The target was a STAS domain-containing protein from Arthrobacter, possibly a single domain of a longer chain. Its binding site lay along a helix and the neighbouring loops, and the binder was an antibody Fv.

Target sequence: MSSRLKALVQMDLECSHARIEIRGSVDARNVQALYVVAKRTNAIMPGLDIFLDLKRATVLPEVMEQLLHYAEARQLPTRIDPAQSECRLSVSASAVPAQSPSALALAA

Starting binder: VH: EVQLQQSGPELVKPGASVKMSCKASGYSSTADALNWVKQSHGKSLEWIGRIFMKSGNTFYNQKFKGKATLTVDKSSRTAHMELRSLTSADSALYFCVRDAFEDGLIQFYWGQGTTVTVSS VL: DILLTQSPAILSVSPGERVSFSCRASQSYYYYNHWYQQRTNGSPRLVIKYTTNSESGIPSRFSGSGSGTDFTLSINSVESEDIADYYCQQASPILWTFGGGTKLEIK

In silico complex, binder last:
């Protein structure tokens, strides 16, 4: 794995909410682990609102683009969830996307 | 291979509405988004909006809110765009464009375009 | 919102010459720039994606470069089939922005 990804899942079953807080760097190689955590969280109960908190993570622009695409589609990638169940995912990130890989990711 | 088939050219009068369609054939994922792009007089390209085929979630360029309405018919996998209160400024070529992530990379598939001519 | 400014509006070159297309973004929010070719009566065709990646089937004479706010499409030896309009694009989940285009002409 190219980087360490730390995920903390916080459940509020009475309000049908889950929060997945991510720390570390998210790139094309490790983003699948994030989708797996989201799928497992989504399976806990129907109608769960899942809040993906990326405010303390460094996310490559193309990966952020994917995450936002799937959040708006209300689905996870087919390889992760073949059943294509509804996944009500919202993304919380900084107001400005990460700068280009040449500016931010080159330090890695 | 994914192909997008758009409806034929439209000749309409000012003040009328027009509804055009875009149907995807071939391989397609359920997370596909269909976008609409206006090309005025063979040059400038303007994004009108996007609709997700399964969820029906719709996103508009602020400039086109009130002018364009995007819908999807999930059973036929057909997206529609309606333009209302037509004026000569709406005469243009309108493309539908599919975007999807394939092997982690964005892919864009363009339709052939639908010509709308607004004449008095 | 991001504005993409392409310059010049028209490039006129001889066959075999190198040509470069300029695209400048008003902000550096989006890292990647996509480039399209549109021939007369055709649909836009993706040539370069993610600023530098050639699309499958695109001749090796096409290349892309840039970072920050300045992006360039280059053709290192122009051929007659390259006569077209060229557009840069930045696509986000909430907004697609296109440049105004540059027309390539062959003398």
């Amino acid at each position: 794995m190219s980087s360490r990804l730390k995920a903390l899942v916080q459940m509020d079953l009475e309000c049908s909410h889950a929060r997945i807080e991510i720390r570390g760097s998210v790139d094309a190689r490790n983003v699948q682990a994030l989708y797996v955590v989201a799928k497992r969280t989504n399976a806990i109960m129907p109608g769960l609102d899942i809040f993906l908190d990326l405010k303390r993570a460094t996310v490559l622009p193309e990966v952020m683009e994917q995450l936002l695409h799937y959040a708006e589609a209300r689905q996870l990638p087919t390889r992760i969830d073949p059943a294509q169940s509804e996944c009500r995912l919202s993304v919380s990130a900084s107001a400005v996307p990460a700068q280009s890989p040449s500016a931010l990711a080159l330090a890695a | 291979e994914v192909q997008l088939q758009q409806s034929g050219p439209e000749l309409v009068k000012p003040g009328a509405s027009v509804k055009m369609s875009c149907k995807a054939s071939g391989y397609s994922s359920t997370a596909d988004a269909l976008n609409w792009v206006k090309q005025s007089h063979g040059k400038s390209l303007e994004w009108i909006g996007r609709i997700f085929m399964k969820s029906g979630n719709t996103f508009y360029n602020q400039k086109f809110k009130g002018k364009a309405t995007l819908t999807v018919d999930k059973s036929s996998r057909t997206a529609h765009m309606e333009l209302r209160s037509l004026t000569s400024a709406d005469s243009a070529l309108y493309f539908c464009v599919r975007d999807a992530f394939e092997d982690g990379l964005i892919q864009f598939y363009w339709g052939q375009g639908t010509t709308v001519t607004v004449s008095s | 919102d991001i504005l993409l400014t392409q310059s010049p509006a028209i490039l006129s070159v001889s066959p075999g010459e190198r040509v470069s297309f300029s695209c400048r973004a008003s902000q550096s929010y989006y890292y990647y720039n996509h480039w399209y070719q549109q021939r007369t009566n055709g649909s836009p065709r993706l040539v370069i994606k993610y600023t530098t990646n050639s699309e499958s089937g695109i001749p090796s004479r096409f290349s892309g470069s840039g970072s920050g706010t300045d992006f360039t499409l280059s053709i290192n030896s122009v051929e007659s089939e390259d006569i077209a309009d060229y557009y840069c694009q930045q696509a986000s989940p909430i907004l697609w922005t296109f440049g105004g285009g540059t027309k390539l002409e062959i003398k």

Every structure and outcome here came from computation, and no affinity was measured. Binder residues are marked HC (heavy chain) or LC (light chain), and unmarked residues belong to the target. Numbering is sequential along each chain and follows no antibody scheme.

In the starting model, HC F52 lay against H69, E72 and A73, while HC F101 covered E65, Q66 and H69. Hydrogen bonds joined the HC A31 backbone to H69, HC N57 to the E72 backbone, and HC K54 to the Q84 backbone. The light chain met P61, E62 and L68.

The first step, HC D99Y, rendered the binder less potent in the prediction. The CDR-H3 aspartate had only grazed H69, yet the tyrosine variant could not be placed reliably on the target. The bulky ring may have disturbed the loop, and the starting sequence remained the working design.

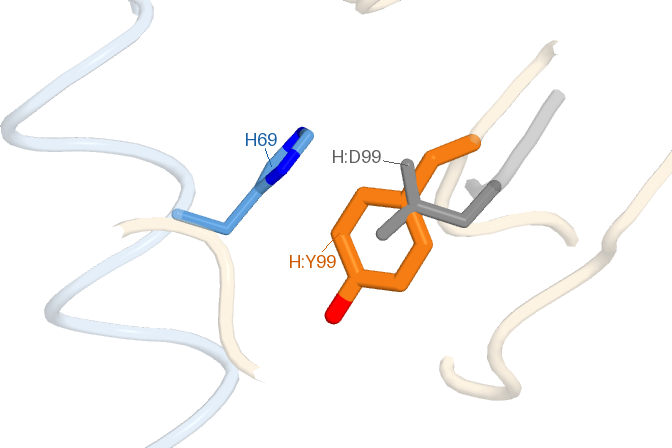
HC D99Y is shown beside H69, with the old side chain gray, the new one orange and target residues blue. Only one of the repeated predictions is pictured each time, with dashes for its possible hydrogen bonds; the description keeps to bonds found in a majority of the models.

By the model's reckoning, the LC L95T variant was a stronger binder, and it became the working design. Neither residue at this CDR-L3 position held a lasting contact with the target. Elsewhere, HC S55 gained a hydrogen bond to the E72 backbone and contact with A73, so the benefit was presumably indirect.

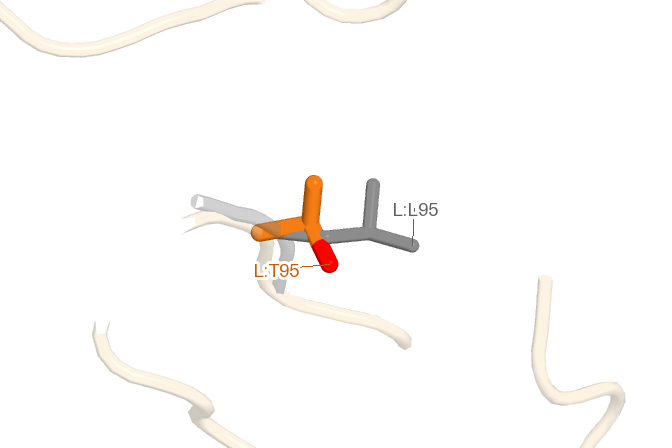
LC L95T is shown with the old binder laid onto the new pose and no target residue near enough to draw.

For HC F52W, predicted binding was essentially unchanged, and the swap was not kept. Tryptophan covered H69, E72 and A73 from CDR-H2, as phenylalanine had, and added a hydrogen bond to E72. The pose shifted, however, and HC S55 lost its hold on E72, A73 and R74, perhaps cancelling the gain.

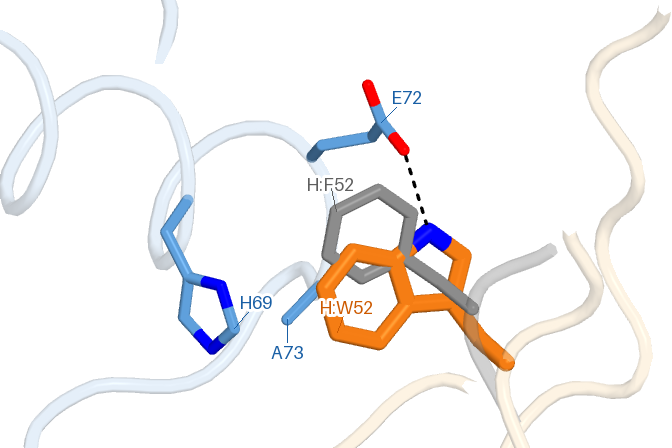
HC F52W is shown with H69, E72 and A73.

With HC T30G, the binder likely ranked above the working design, which it replaced. The CDR-H1 threonine had hydrogen-bonded to Q75 and Q84. In the shifted pose, the backbones of HC G30 and HC S29 bonded to T78 instead. Glycine's small size and flexibility may have let the main chain approach this target loop.

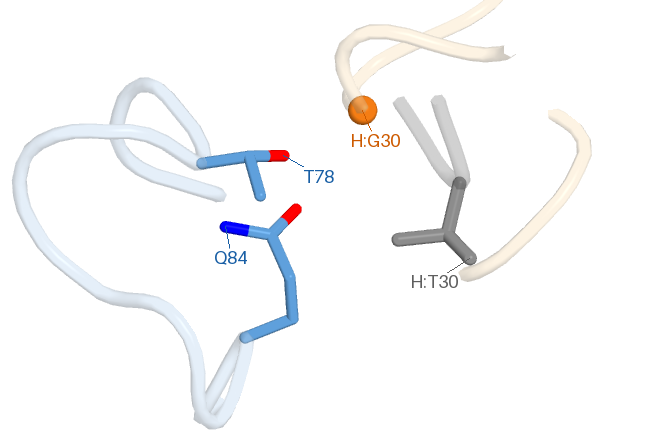
HC T30G is shown with T78 and Q84, the old binder laid onto the new pose.

LC S92V left the modelled binder neither more nor less potent. Neither side chain engaged the target steadily from CDR-L3. A change of pose brought the HC G30 backbone to Q75 and LC Y50 to E62 without net benefit, and serine stayed.

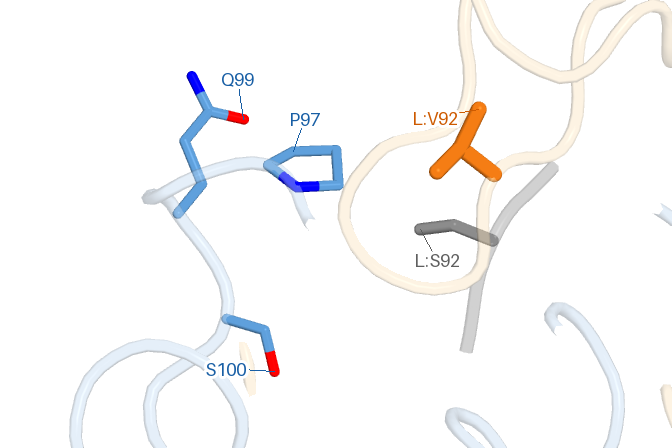
LC S92V is shown with P97, Q99 and S100.

The LC Y31V variant was computed to bind about as well as the working design. Valine rested against P61 just as tyrosine had, suggesting that this CDR-L1 contact did not need a ring. The swap was not carried forward.

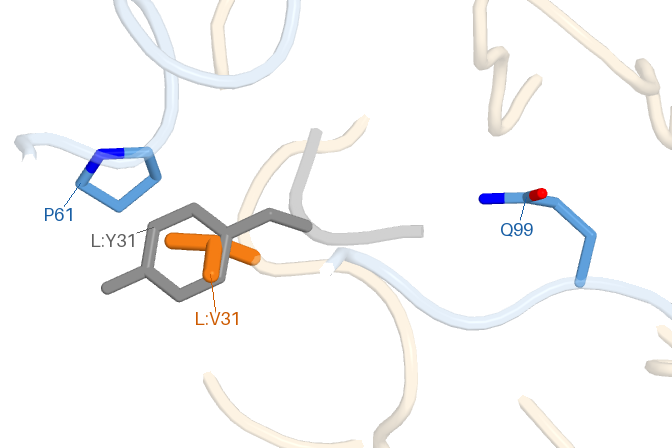
LC Y31V is shown with P61 and Q99.

At the HC S55R step, predicted binding improved, and the swap was kept. Serine had hydrogen-bonded to the A73 backbone, whereas arginine bonded to the Q84 backbone and lay against E86. Its length probably gave CDR-H2 access to this farther stretch of loop. The pose also moved, adding hydrogen bonds from the HC G30 backbone to Q75 and from LC Y50 to E65, which may have contributed.

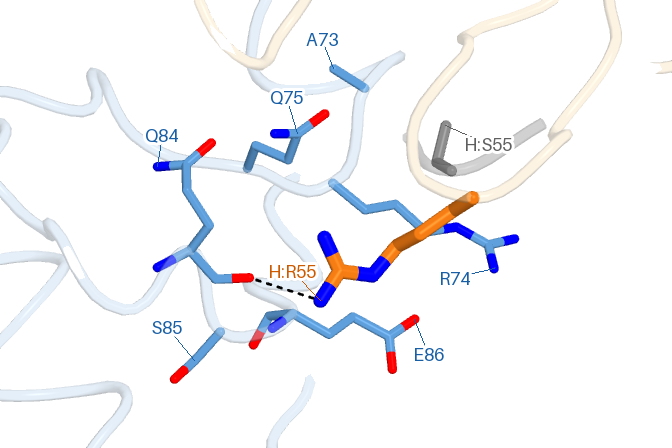
HC S55R is shown with A73, R74, Q75, Q84, S85 and E86.

With HC F101I, the binder was expected to rank alongside the working design. The CDR-H3 phenylalanine had covered E65, Q66 and H69, while isoleucine covered Q66, H69 and Y70, and HC I106 took up the contact with E65. A branched hydrophobic group apparently served as well as a ring, but phenylalanine was retained.

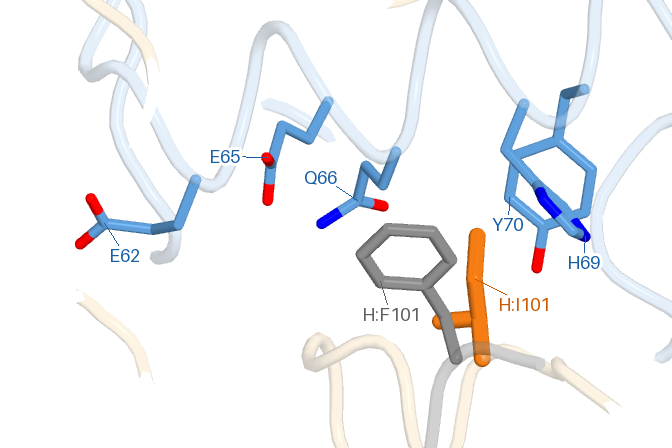
HC F101I is shown with E62, E65, Q66, H69 and Y70.

HC F52L made the binder far less potent in the model and was discarded. Phenylalanine had spanned H69, E72 and A73, but with leucine no dependable binding arrangement emerged. Since tryptophan had been tolerated, this patch seemed to need a flat aromatic face more than hydrophobicity alone.

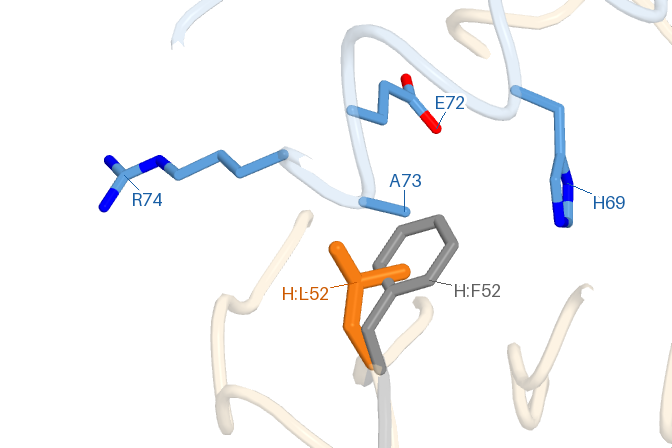
HC F52L is shown with H69, E72, A73 and R74, the variant laid onto the earlier design's pose.

The model judged the HC A100R variant about as good a binder as the working design. Alanine had only brushed H69, and arginine found no stable partner. Contacts gained elsewhere, including a hydrogen bond from the HC G104 backbone to Q66, brought no clear advantage, so alanine stayed.

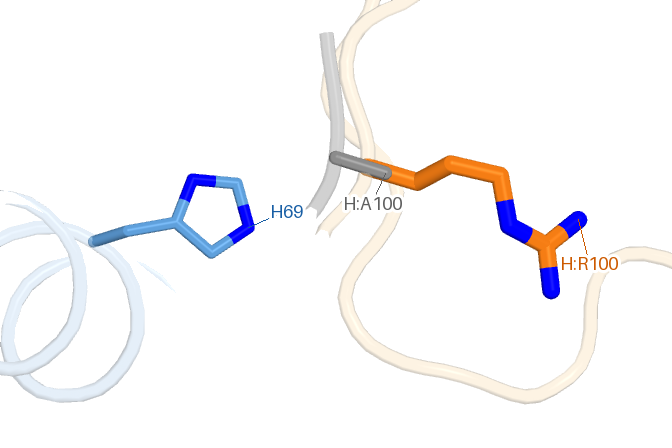
HC A100R is shown with H69.

For HC R50L, the prediction was weakened binding, and the swap was dropped. The CDR-H2 arginine had formed a salt bridge with E72, while leucine made no lasting target contact and the pose shifted. Leaving that carboxylate without its positive partner was the likely cost.

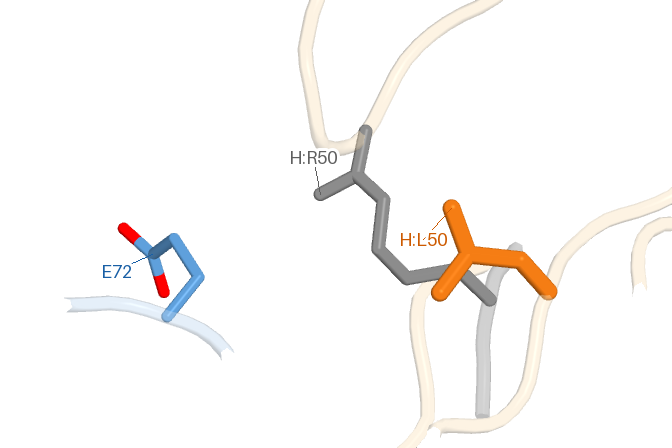
HC R50L is shown with E72.

With HC G30Y, the binder was predicted to fall below the working design, so glycine remained. Its backbone hydrogen bond to Q75 gave way to a glancing contact from tyrosine, and neighbouring HC A31 lost touch with Y70. Like the comparison with threonine, this suggested that the loop fitted best without a side chain here.

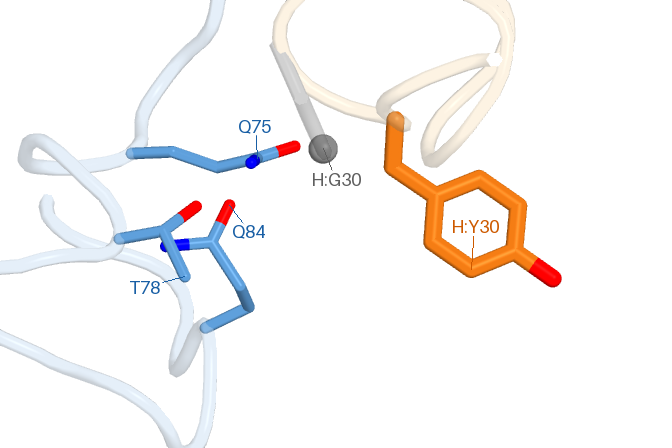
HC G30Y is shown with Q75, T78 and Q84.

LC Y50K sharply lowered the binder's computed potency and was rejected. The CDR-L2 tyrosine had rested on E62 and hydrogen-bonded to E65, whereas the lysine variant yielded no trustworthy pose. Even beside these glutamates, a positive charge apparently could not replace the ring and its hydroxyl.

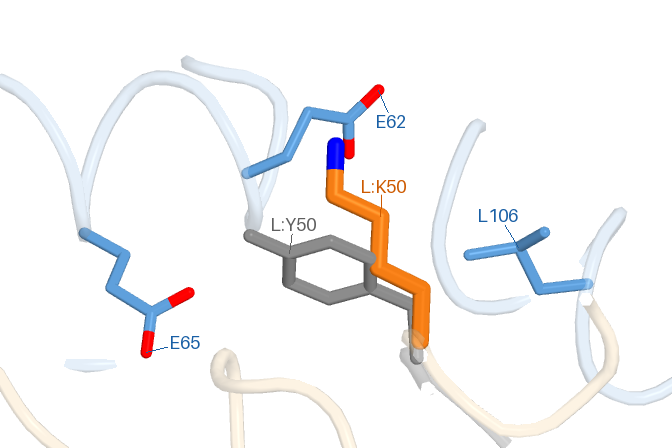
LC Y50K is shown with E62, E65 and L106, the variant laid onto the earlier design's pose.

By the model's estimate, the HC F52M variant was a far weaker binder than the working design, and it was set aside. Methionine preserved the contacts with E72 and A73 but lost H69. This strengthened the inference that an aromatic ring against the histidine mattered.

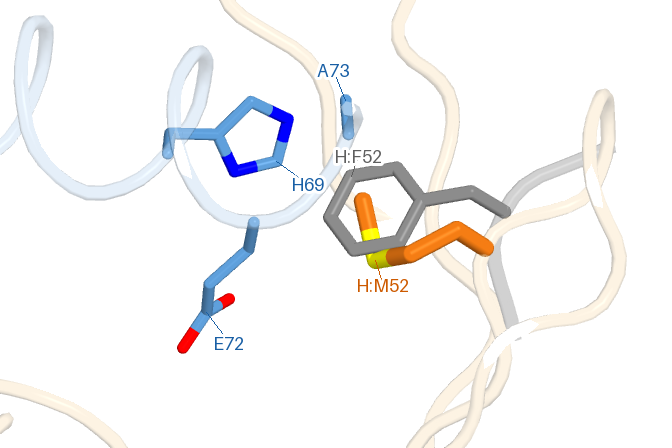
HC F52M is shown with H69, E72 and A73.

At the HC S29Y step, expected binding stayed about level. Serine had lain at the fringe of T78, and tyrosine formed no persistent contact, so the extra bulk seemed to be tolerated but unused. The working design kept serine.

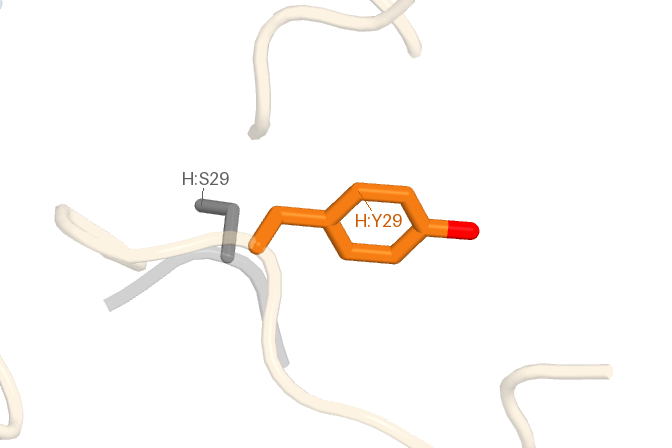
HC S29Y is shown with no target residue near enough to draw.

With HC F108R, the binder likely ranked above the working design, and the swap was adopted. Phenylalanine at this CDR-H3 position had not engaged the target consistently, whereas arginine formed a salt bridge with E65. The gain plausibly came from placing a long, positive side chain within reach of the acidic helix.

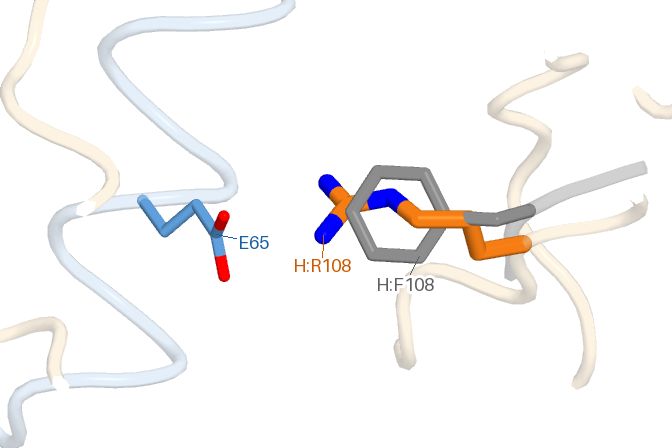
HC F108R is shown with E65.

The best design overall combined LC L95T with HC T30G, HC S55R and HC F108R. It was predicted to bind far better than the starting antibody, and its interface was modelled with confidence.

Final binder: VH: EVQLQQSGPELVKPGASVKMSCKASGYSSGADALNWVKQSHGKSLEWIGRIFMKRGNTFYNQKFKGKATLTVDKSSRTAHMELRSLTSADSALYFCVRDAFEDGLIQRYWGQGTTVTVSS VL: DILLTQSPAILSVSPGERVSFSCRASQSYYYYNHWYQQRTNGSPRLVIKYTTNSESGIPSRFSGSGSGTDFTLSINSVESEDIADYYCQQASPITWTFGGGTKLEIK

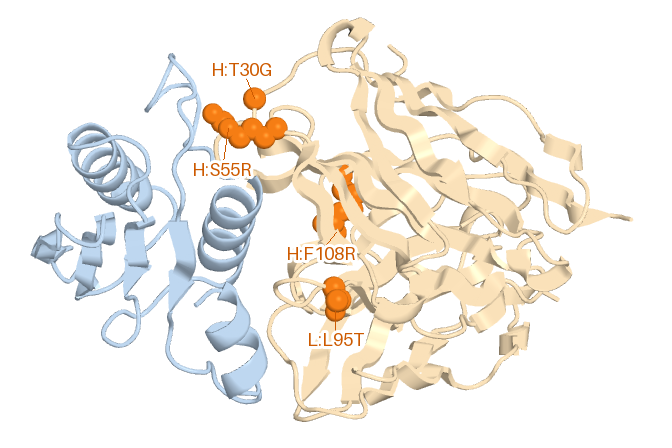
The whole final complex is shown with the target pale blue, the binder pale orange and the side chains that differ from the start as orange spheres.

For this target, the predictions favored aromatic packing on the helix together with well-placed partners for its glutamates. That meant phenylalanine or tryptophan at HC 52 against H69, E72 and A73, tyrosine at LC 50 against E62 and E65, and arginines at HC 50 and HC 108 to pair with E72 and E65, respectively. Along the adjoining target loop, they favored glycine at HC 30 for backbone hydrogen bonding and arginine at HC 55 to reach Q84 and E86. HC 101 accepted either phenylalanine or isoleucine, while threonine at LC 95 helped without a direct contact to explain it.

Larger side chains at HC 29, HC 100 and LC 92 offered no predicted benefit. The changes to avoid were a nonaromatic residue at HC 52, loss of the HC 50 salt bridge, lysine at LC 50, and tyrosine at HC 30 or HC 99.